# Editing a minibinder against a bacterial endonuclease

The target is a bacterial endonuclease: MYIVYLLSCSDGSLYAGLTTDPDRRLREHNAGGPKGARYTRARRPVELVWQSEPLPDRSTAAALEWRLKQMTRRQKLHWIQQHGEQQAIRGS

Starting binder: QEEEFEKEFEALMAKFAKLGLFKEAKKRRRPFEKLRKGGASASAFVMLLDSLQDIVNEEEEAQ

Folding the sequences together gives this model.
Amino acid sequence: MYIVYLLSCSDGSLYAGLTTDPDRRLREHNAGGPKGARYTRARRPVELVWQSEPLPDRSTAAALEWRLKQMTRRQKLHWIQQHGEQQAIRGS
Amino acid sequence: QEEEFEKEFEALMAKFAKLGLFKEAKKRRRPFEKLRKGGASASAFVMLLDSLQDIVNEEEEAQ
Repeated sequence: MYIVYLLSCSDGSLYAGLTTDPDRRLREHNAGGPKGARYTRARRPVELVWQSEPLPDRSTAAALEWRLKQMTRRQKLHWIQQHGEQQAIRGS
Repeated sequence: QEEEFEKEFEALMAKFAKLGLFKEAKKRRRPFEKLRKGGASASAFVMLLDSLQDIVNEEEEAQ
């Protein structure tokens, strides 16, 4: 299932994306090859700083990704503050 | 410059159609037109186009 995520880039900016596999996607961003993105390739290394719970469908994930992509850096930081603690903690 | 972004956008929209992503393609056309009509920077276009390429790549991985 799709998740939406935020990366912290080397220049301090935040990049929003969507993926079915955040670990794979993070590796692709940092690898510098054609599977990354132009934005993050120039701003490596990048670090995953937030991800959503699995979303019910691609359309929901695409809408959230687009919403985050429209945010300023400050707005993305507020988003992480309000939503990120649940995503960063593995239950056990 | 804008002509190149338009060609890239349309190529990605064709890939969306081949992957059956018709609703997602429709949702992305209006934002692209806003950038084009508003005289947006090259970095704004690249951010949008990178987002579209991500969607294509993720769908191809899911196959």

All structures and effects on binding here are computed, so they are plausible estimates rather than measurements.

## K to F at position 27

Binder K27, in helix 2, hydrogen-bonds to target S59. What does an aromatic ring do here?

Prediction: Computed binding goes up. F27 rests against target A63 and W66, and covering this nonpolar surface probably outweighs the lost bond. This variant becomes the template, the design on which further edits build.

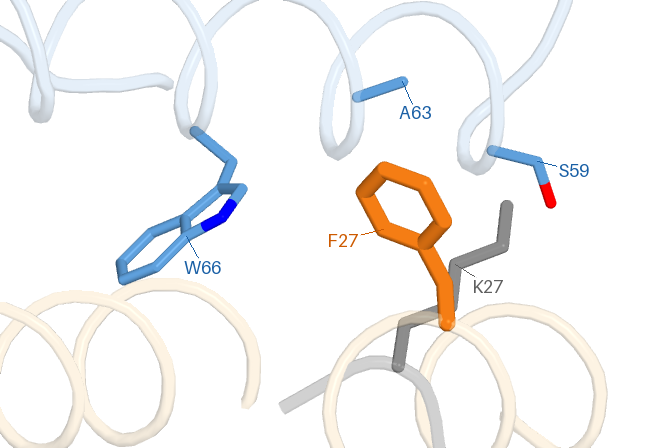
K to F at position 27, with the old side chain gray, the new one orange, and target S59, A63 and W66 blue. Each close-up shows one of several predicted models, with close polar atoms joined by dashes; a bond that most other predictions lack is treated as absent in the text.

## F to Y at position 5, R to Y at 28, A to L at 62

Binder R28 forms a salt bridge with target E65, hydrogen-bonds to the A62 backbone and touches W66. Binder F5 and A62 have no lasting target contacts. How does the combination fare?

Prediction: It is predicted to improve binding, and all three edits are kept. Y28 meets target A62, L62 reaches target T20, and Y5 stays out of contact. The new packing may help, though no edit can be credited alone.

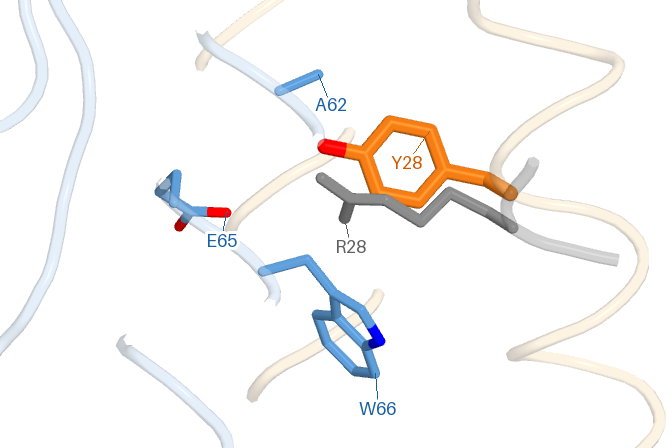
R to Y at position 28, with target A62, E65 and W66.

## L to E at position 21, I to Y at 55, L to Q at 62

Binder L21, I55 and L62 touch target R58, L18 and T20, respectively. What follows when all three become more polar?

Prediction: Computed binding drops sharply, so the template stands. E21 pairs with target R58 and Y55 contacts target Y2, L18, R58 and A62, but Q62 only grazes the surface and binder E24 loses its bridge to R58. The bulky tyrosine may displace its neighbors.

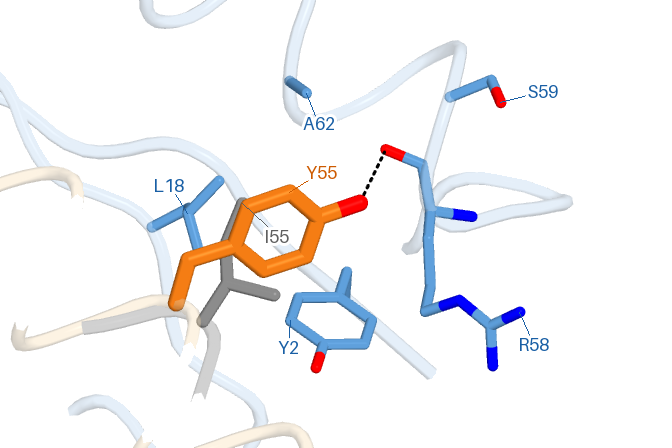
I to Y at position 55, with target Y2, L18, R58 and A62.

## L to D at position 21, M to W at 47

Binder L21, in a loop, lies against target R58, and M47, in helix 3, against target K69. Do an acid and a large ring suit these sites?

Prediction: The pair is predicted to be very damaging and is discarded. D21 hydrogen-bonds through its backbone to R58, and W47 bonds to the K69 backbone. However, binder F27, Y28 and S51 lose contacts, suggesting that the binder shifts unfavorably.

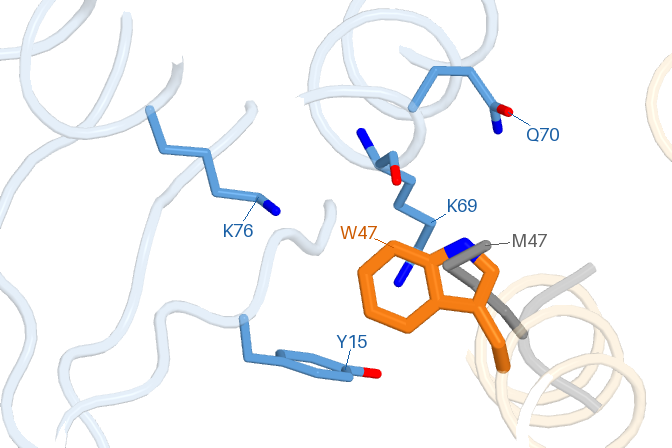
M to W at position 47, with target Y15 and K69.

## Y to M at position 28, K to N at 34

Binder Y28 sits on target A62, while K34 has no consistent partner. What is the effect of replacing both?

Prediction: The variant is expected to reduce affinity, and the template stays. M28 touches target W66 instead of A62, and N34 finds no partner. Losing the ring at 28 is the likelier cause.

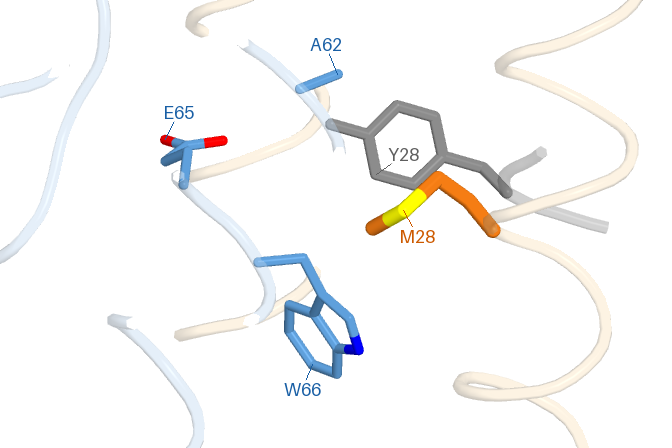
Y to M at position 28, with target A62, E65 and W66.

## L to A at position 21, E to R at 58

Binder L21 touches target R58. Binder E58 contacts target Y2, hydrogen-bonds to T19 and T20, and pairs with R24. What comes of trimming one and reversing the other's charge?

Prediction: The edits are predicted to impair binding severely and are dropped. The binder cannot be placed reliably on the target. Repulsion between the new arginine and target R24 is plausible, as is lost packing at 21.

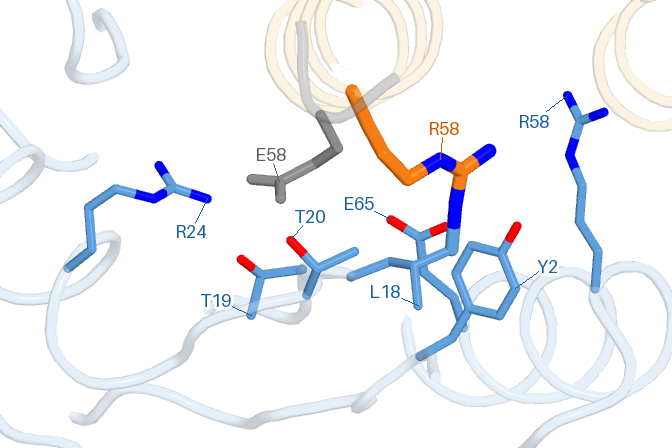
E to R at position 58, with target Y2, T19, T20 and R24.

## L to S at position 48

Binder L48 leans on target W66. Can a small polar residue do the same job?

Prediction: Computed binding falls steeply, so leucine stays. S48 still touches W66, but binder F27 no longer does. Leucine's nonpolar bulk probably supports the whole cluster around this tryptophan.

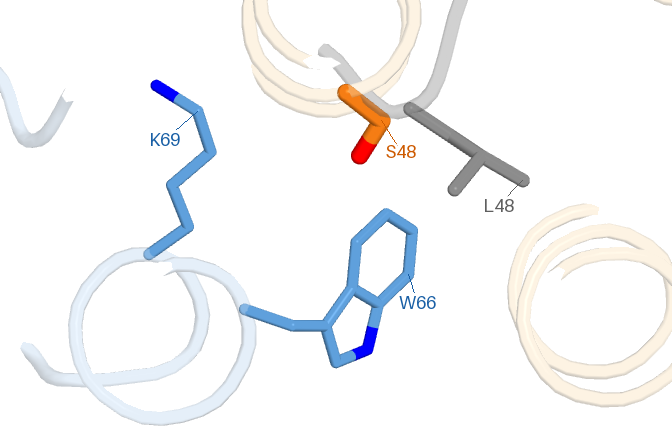
L to S at position 48, with target W66 and K69.

## F to I at position 27, M to E at 47, S to R at 51

Binder F27 covers target A63 and W66, M47 meets target K69, and S51 hydrogen-bonds to target E65. How do a smaller hydrophobe and two new charges fare?

Prediction: They are expected to reduce affinity greatly and are not kept. No dependable bound arrangement emerges, so contacts cannot explain the result. Although the charges look complementary, burying them may be costly.

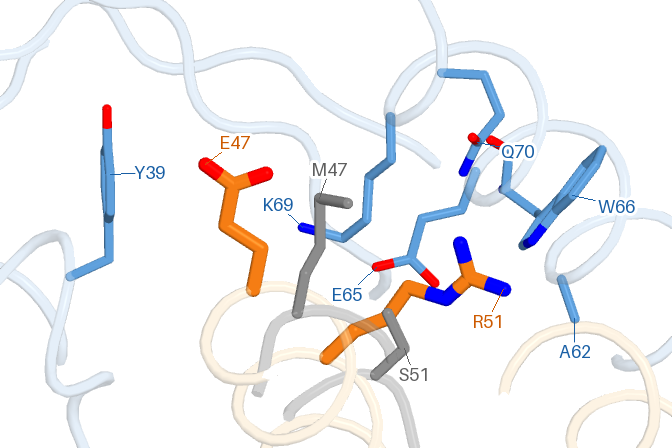
S to R at position 51 and M to E at 47, with target E65, W66 and K69.

## Y to F at position 28

Binder Y28 contacts target A62. Does its hydroxyl matter?

Prediction: Removing it is predicted to be tolerated, with binding about unchanged, and the template keeps tyrosine. F28 touches both A62 and W66 of the target, suggesting that the ring is the useful part.

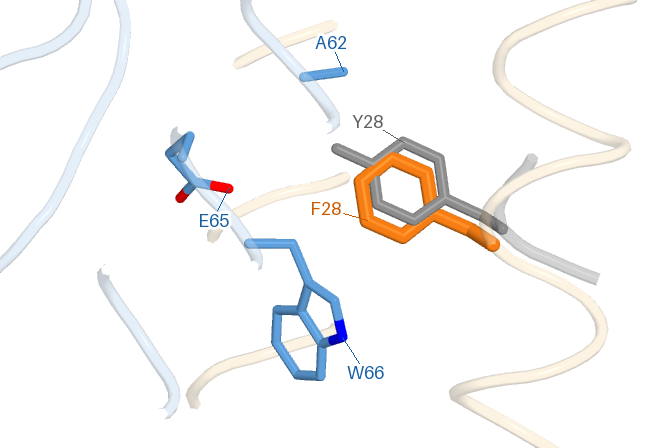
Y to F at position 28, with target A62, E65 and W66.

## E to K at position 24, F to Q at 27, E to Q at 59

Binder E24 and E59 both form salt bridges with target R58, and hydrogen-bond to target S59 and Y2, respectively. Binder F27 lies over target A63 and W66. What happens when all three change?

Prediction: Computed binding goes far down, and the template is retained. The binder's placement is uncertain. Target R58 loses two acidic partners and W66 an aromatic neighbor, and either loss could contribute.

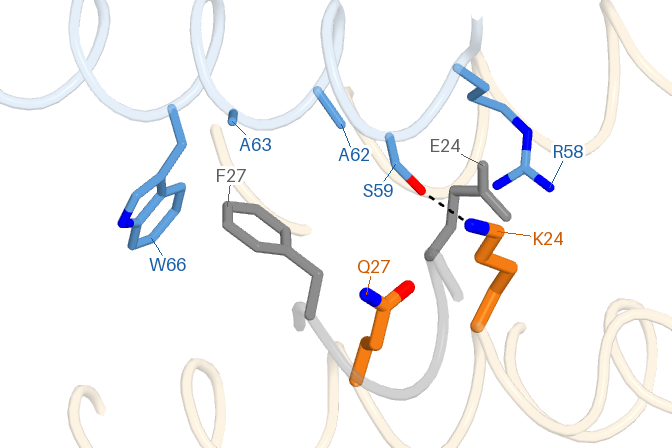
E to K at position 24 and F to Q at 27, with target R58, S59, A63 and W66.

## L to V at position 48, S to A at 51, E to F at 59

Binder L48 touches target W66, S51 bonds to target E65, and E59 engages target Y2 and R58. Are these nonpolar replacements suitable?

Prediction: Together they are predicted to be highly damaging and are set aside. With no trustworthy complex to inspect, one can only suspect the missing polar bonds and the shorter side chain at 48.

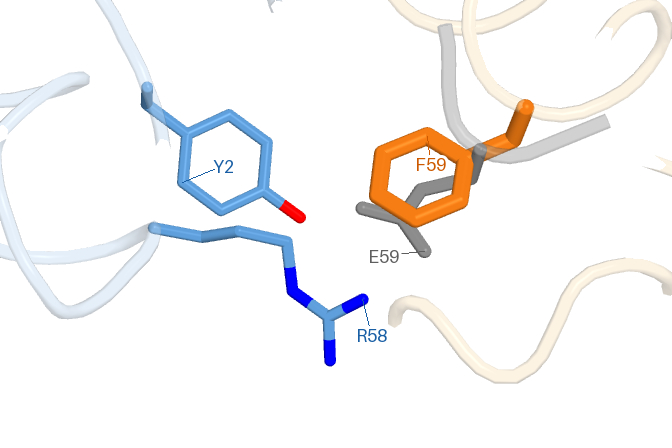
E to F at position 59, with target Y2 and R58.

## P to Q at position 31

Binder P31, within helix 2, contacts target W66. What does glutamine change?

Prediction: It is predicted to improve binding greatly and joins the template. Q31 keeps the contact and adds a hydrogen bond to W66, which binder L35 and M47 now also reach. Binder D50 gains a bond to target Y15. Proline lacks the backbone NH that helices rely on, so replacing it may let this helix sit better.

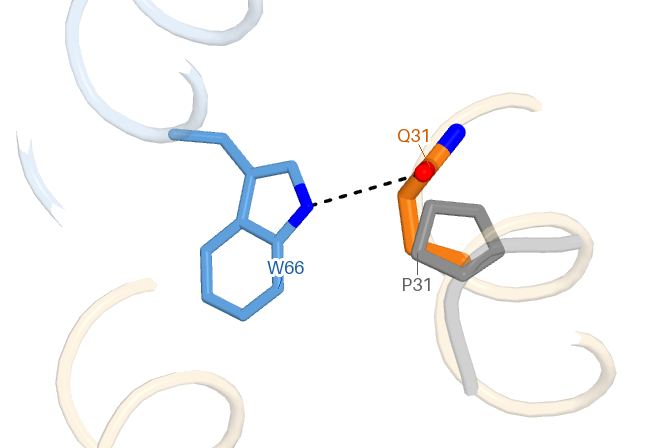
P to Q at position 31, with target W66.

## M to Y at position 47, L to P at 48, I to R at 55

Binder M47 touches target W66 and K69, L48 also meets W66, and I55 rests on target L18. How does helix 3 take these edits?

Prediction: Computed binding plunges, and none is kept. The bound position is unresolved, but proline could distort the helix, and arginine seems a poor partner for L18.

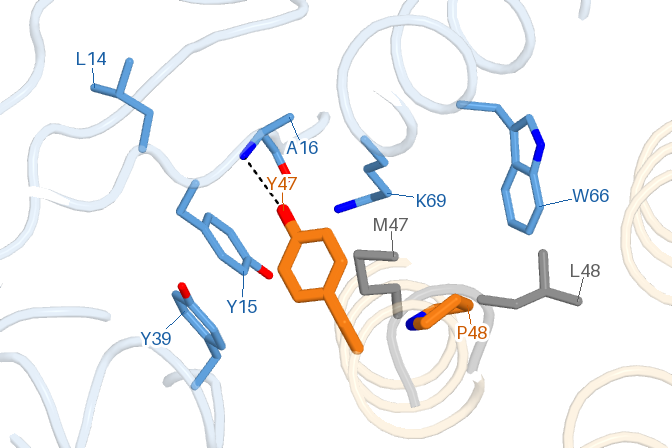
M to Y at position 47 and L to P at 48, with target Y15, Y39, W66 and K69.

## M to L at position 47

Binder M47 spans target W66 and K69. Is leucine an equivalent?

Prediction: The edit is predicted to impair binding, so methionine remains. L47 contacts target Y15, Y39 and K69 but leaves W66, and binder D50 loses its bond to Y15. Methionine's longer, unbranched chain probably fits better.

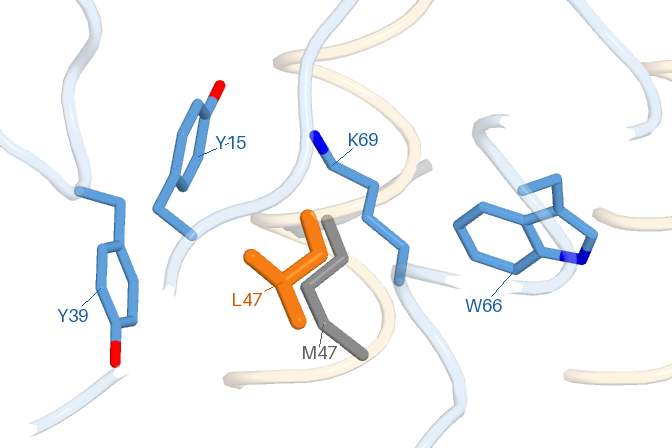
M to L at position 47, with target Y15, Y39, W66 and K69.

## I to L at position 55, E to L at 61

Binder I55 touches target L18, while E61 lies against target R24 and near the like charge of target E28. What do two leucines bring?

Prediction: They are expected to enhance affinity, and both enter the template. L55 reaches target Y2 and R58 as well as L18, and L61 keeps the R24 contact without a charge. Broader packing, less repulsion or both may be responsible.

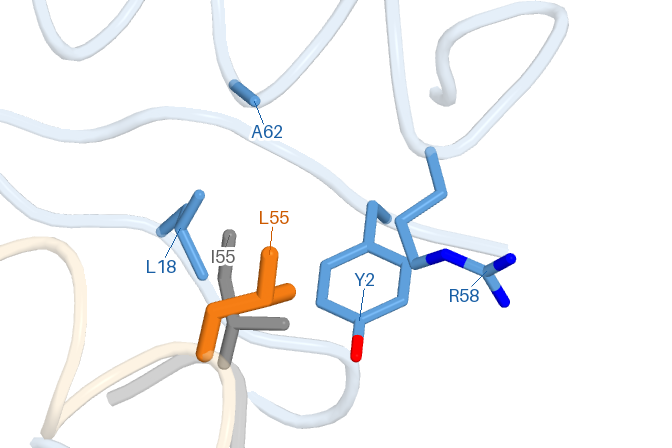
I to L at position 55, with target Y2, L18 and R58.

## F to K at position 27, M to Q at 47

Binder F27 and M47 share target W66, and also touch target A63 and K69, respectively. How do polar side chains compare?

Prediction: They are expected to reduce affinity sharply and are rejected. K27 makes no lasting contact, Q47 moves to target Y39, and binder L35 leaves W66. The nonpolar cluster appears to come apart.

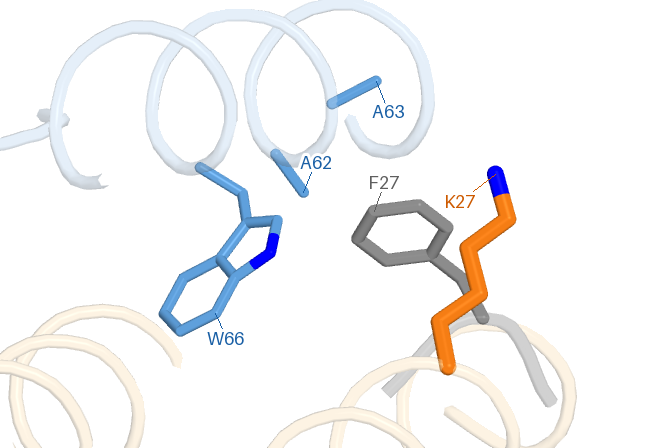
F to K at position 27, with target A62, A63 and W66.

## E to L at position 58

Binder E58 touches target Y2, hydrogen-bonds to T19 and T20, and pairs with R24, while lying near target E28. How much does this polar network matter?

Prediction: Computed binding holds about level, and the template keeps glutamate. L58 retains only the packing against Y2 and T19. The polar bonds may roughly offset the cost of burying an acid near another acid.

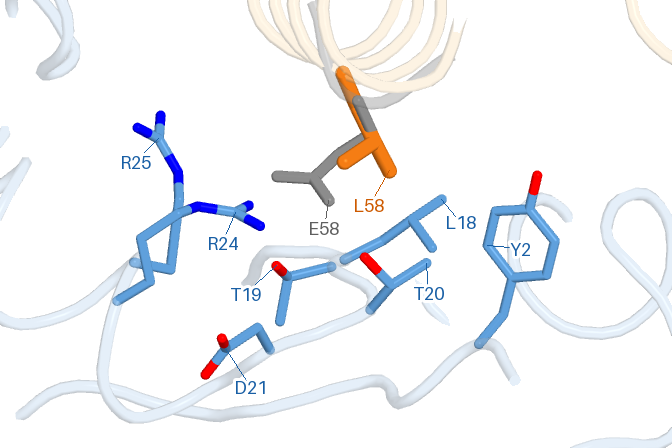
E to L at position 58, with target Y2, T19, T20 and R24.

## The resulting design

Best design overall: QEEEYEKEFEALMAKFAKLGLFKEAKFYRRQFEKLRKGGASASAFVMLLDSLQDLVNEEELLQ

It carries Y5, F27, Y28, Q31, L55, L61 and L62, and is predicted to bind far better than the starting binder.

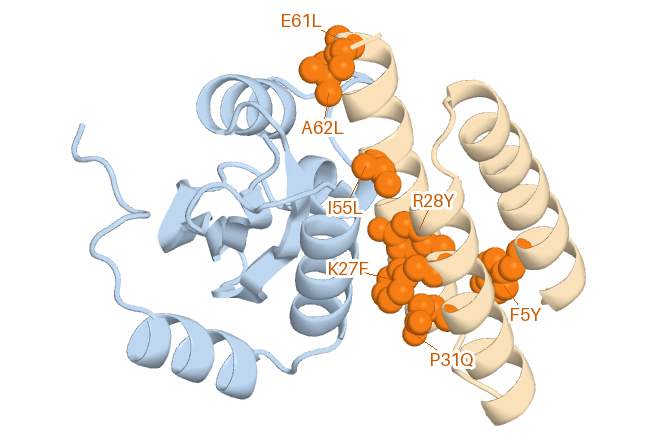
The final complex, with the target pale blue, the binder pale orange and the changed side chains as orange spheres.

## What this target wants

The predictions favor a largely nonpolar cluster around target W66: binder F27, a flexible M47 and a full-sized L48, joined by L35 and by glutamine rather than proline at 31. Beside it, either Y or F at binder position 28 suits target A62.

They also favor leucines at binder positions 55, 61 and 62, facing target Y2, L18, T20 and R24, although each arrives alongside other edits. The best design keeps binder E24 and E59 beside target R58, D50 beside target K69, D54 beside target R25, and S51 bonded to target E65. Binder position 58 accepts glutamate or leucine.

The clearest things to avoid are serine at binder position 48 and leucine at 47. Combined edits also argue, less directly, against polar residues at 27, large rings at 47 or 55, replacing L21, proline within helix 3, and positive charges facing the target's arginines.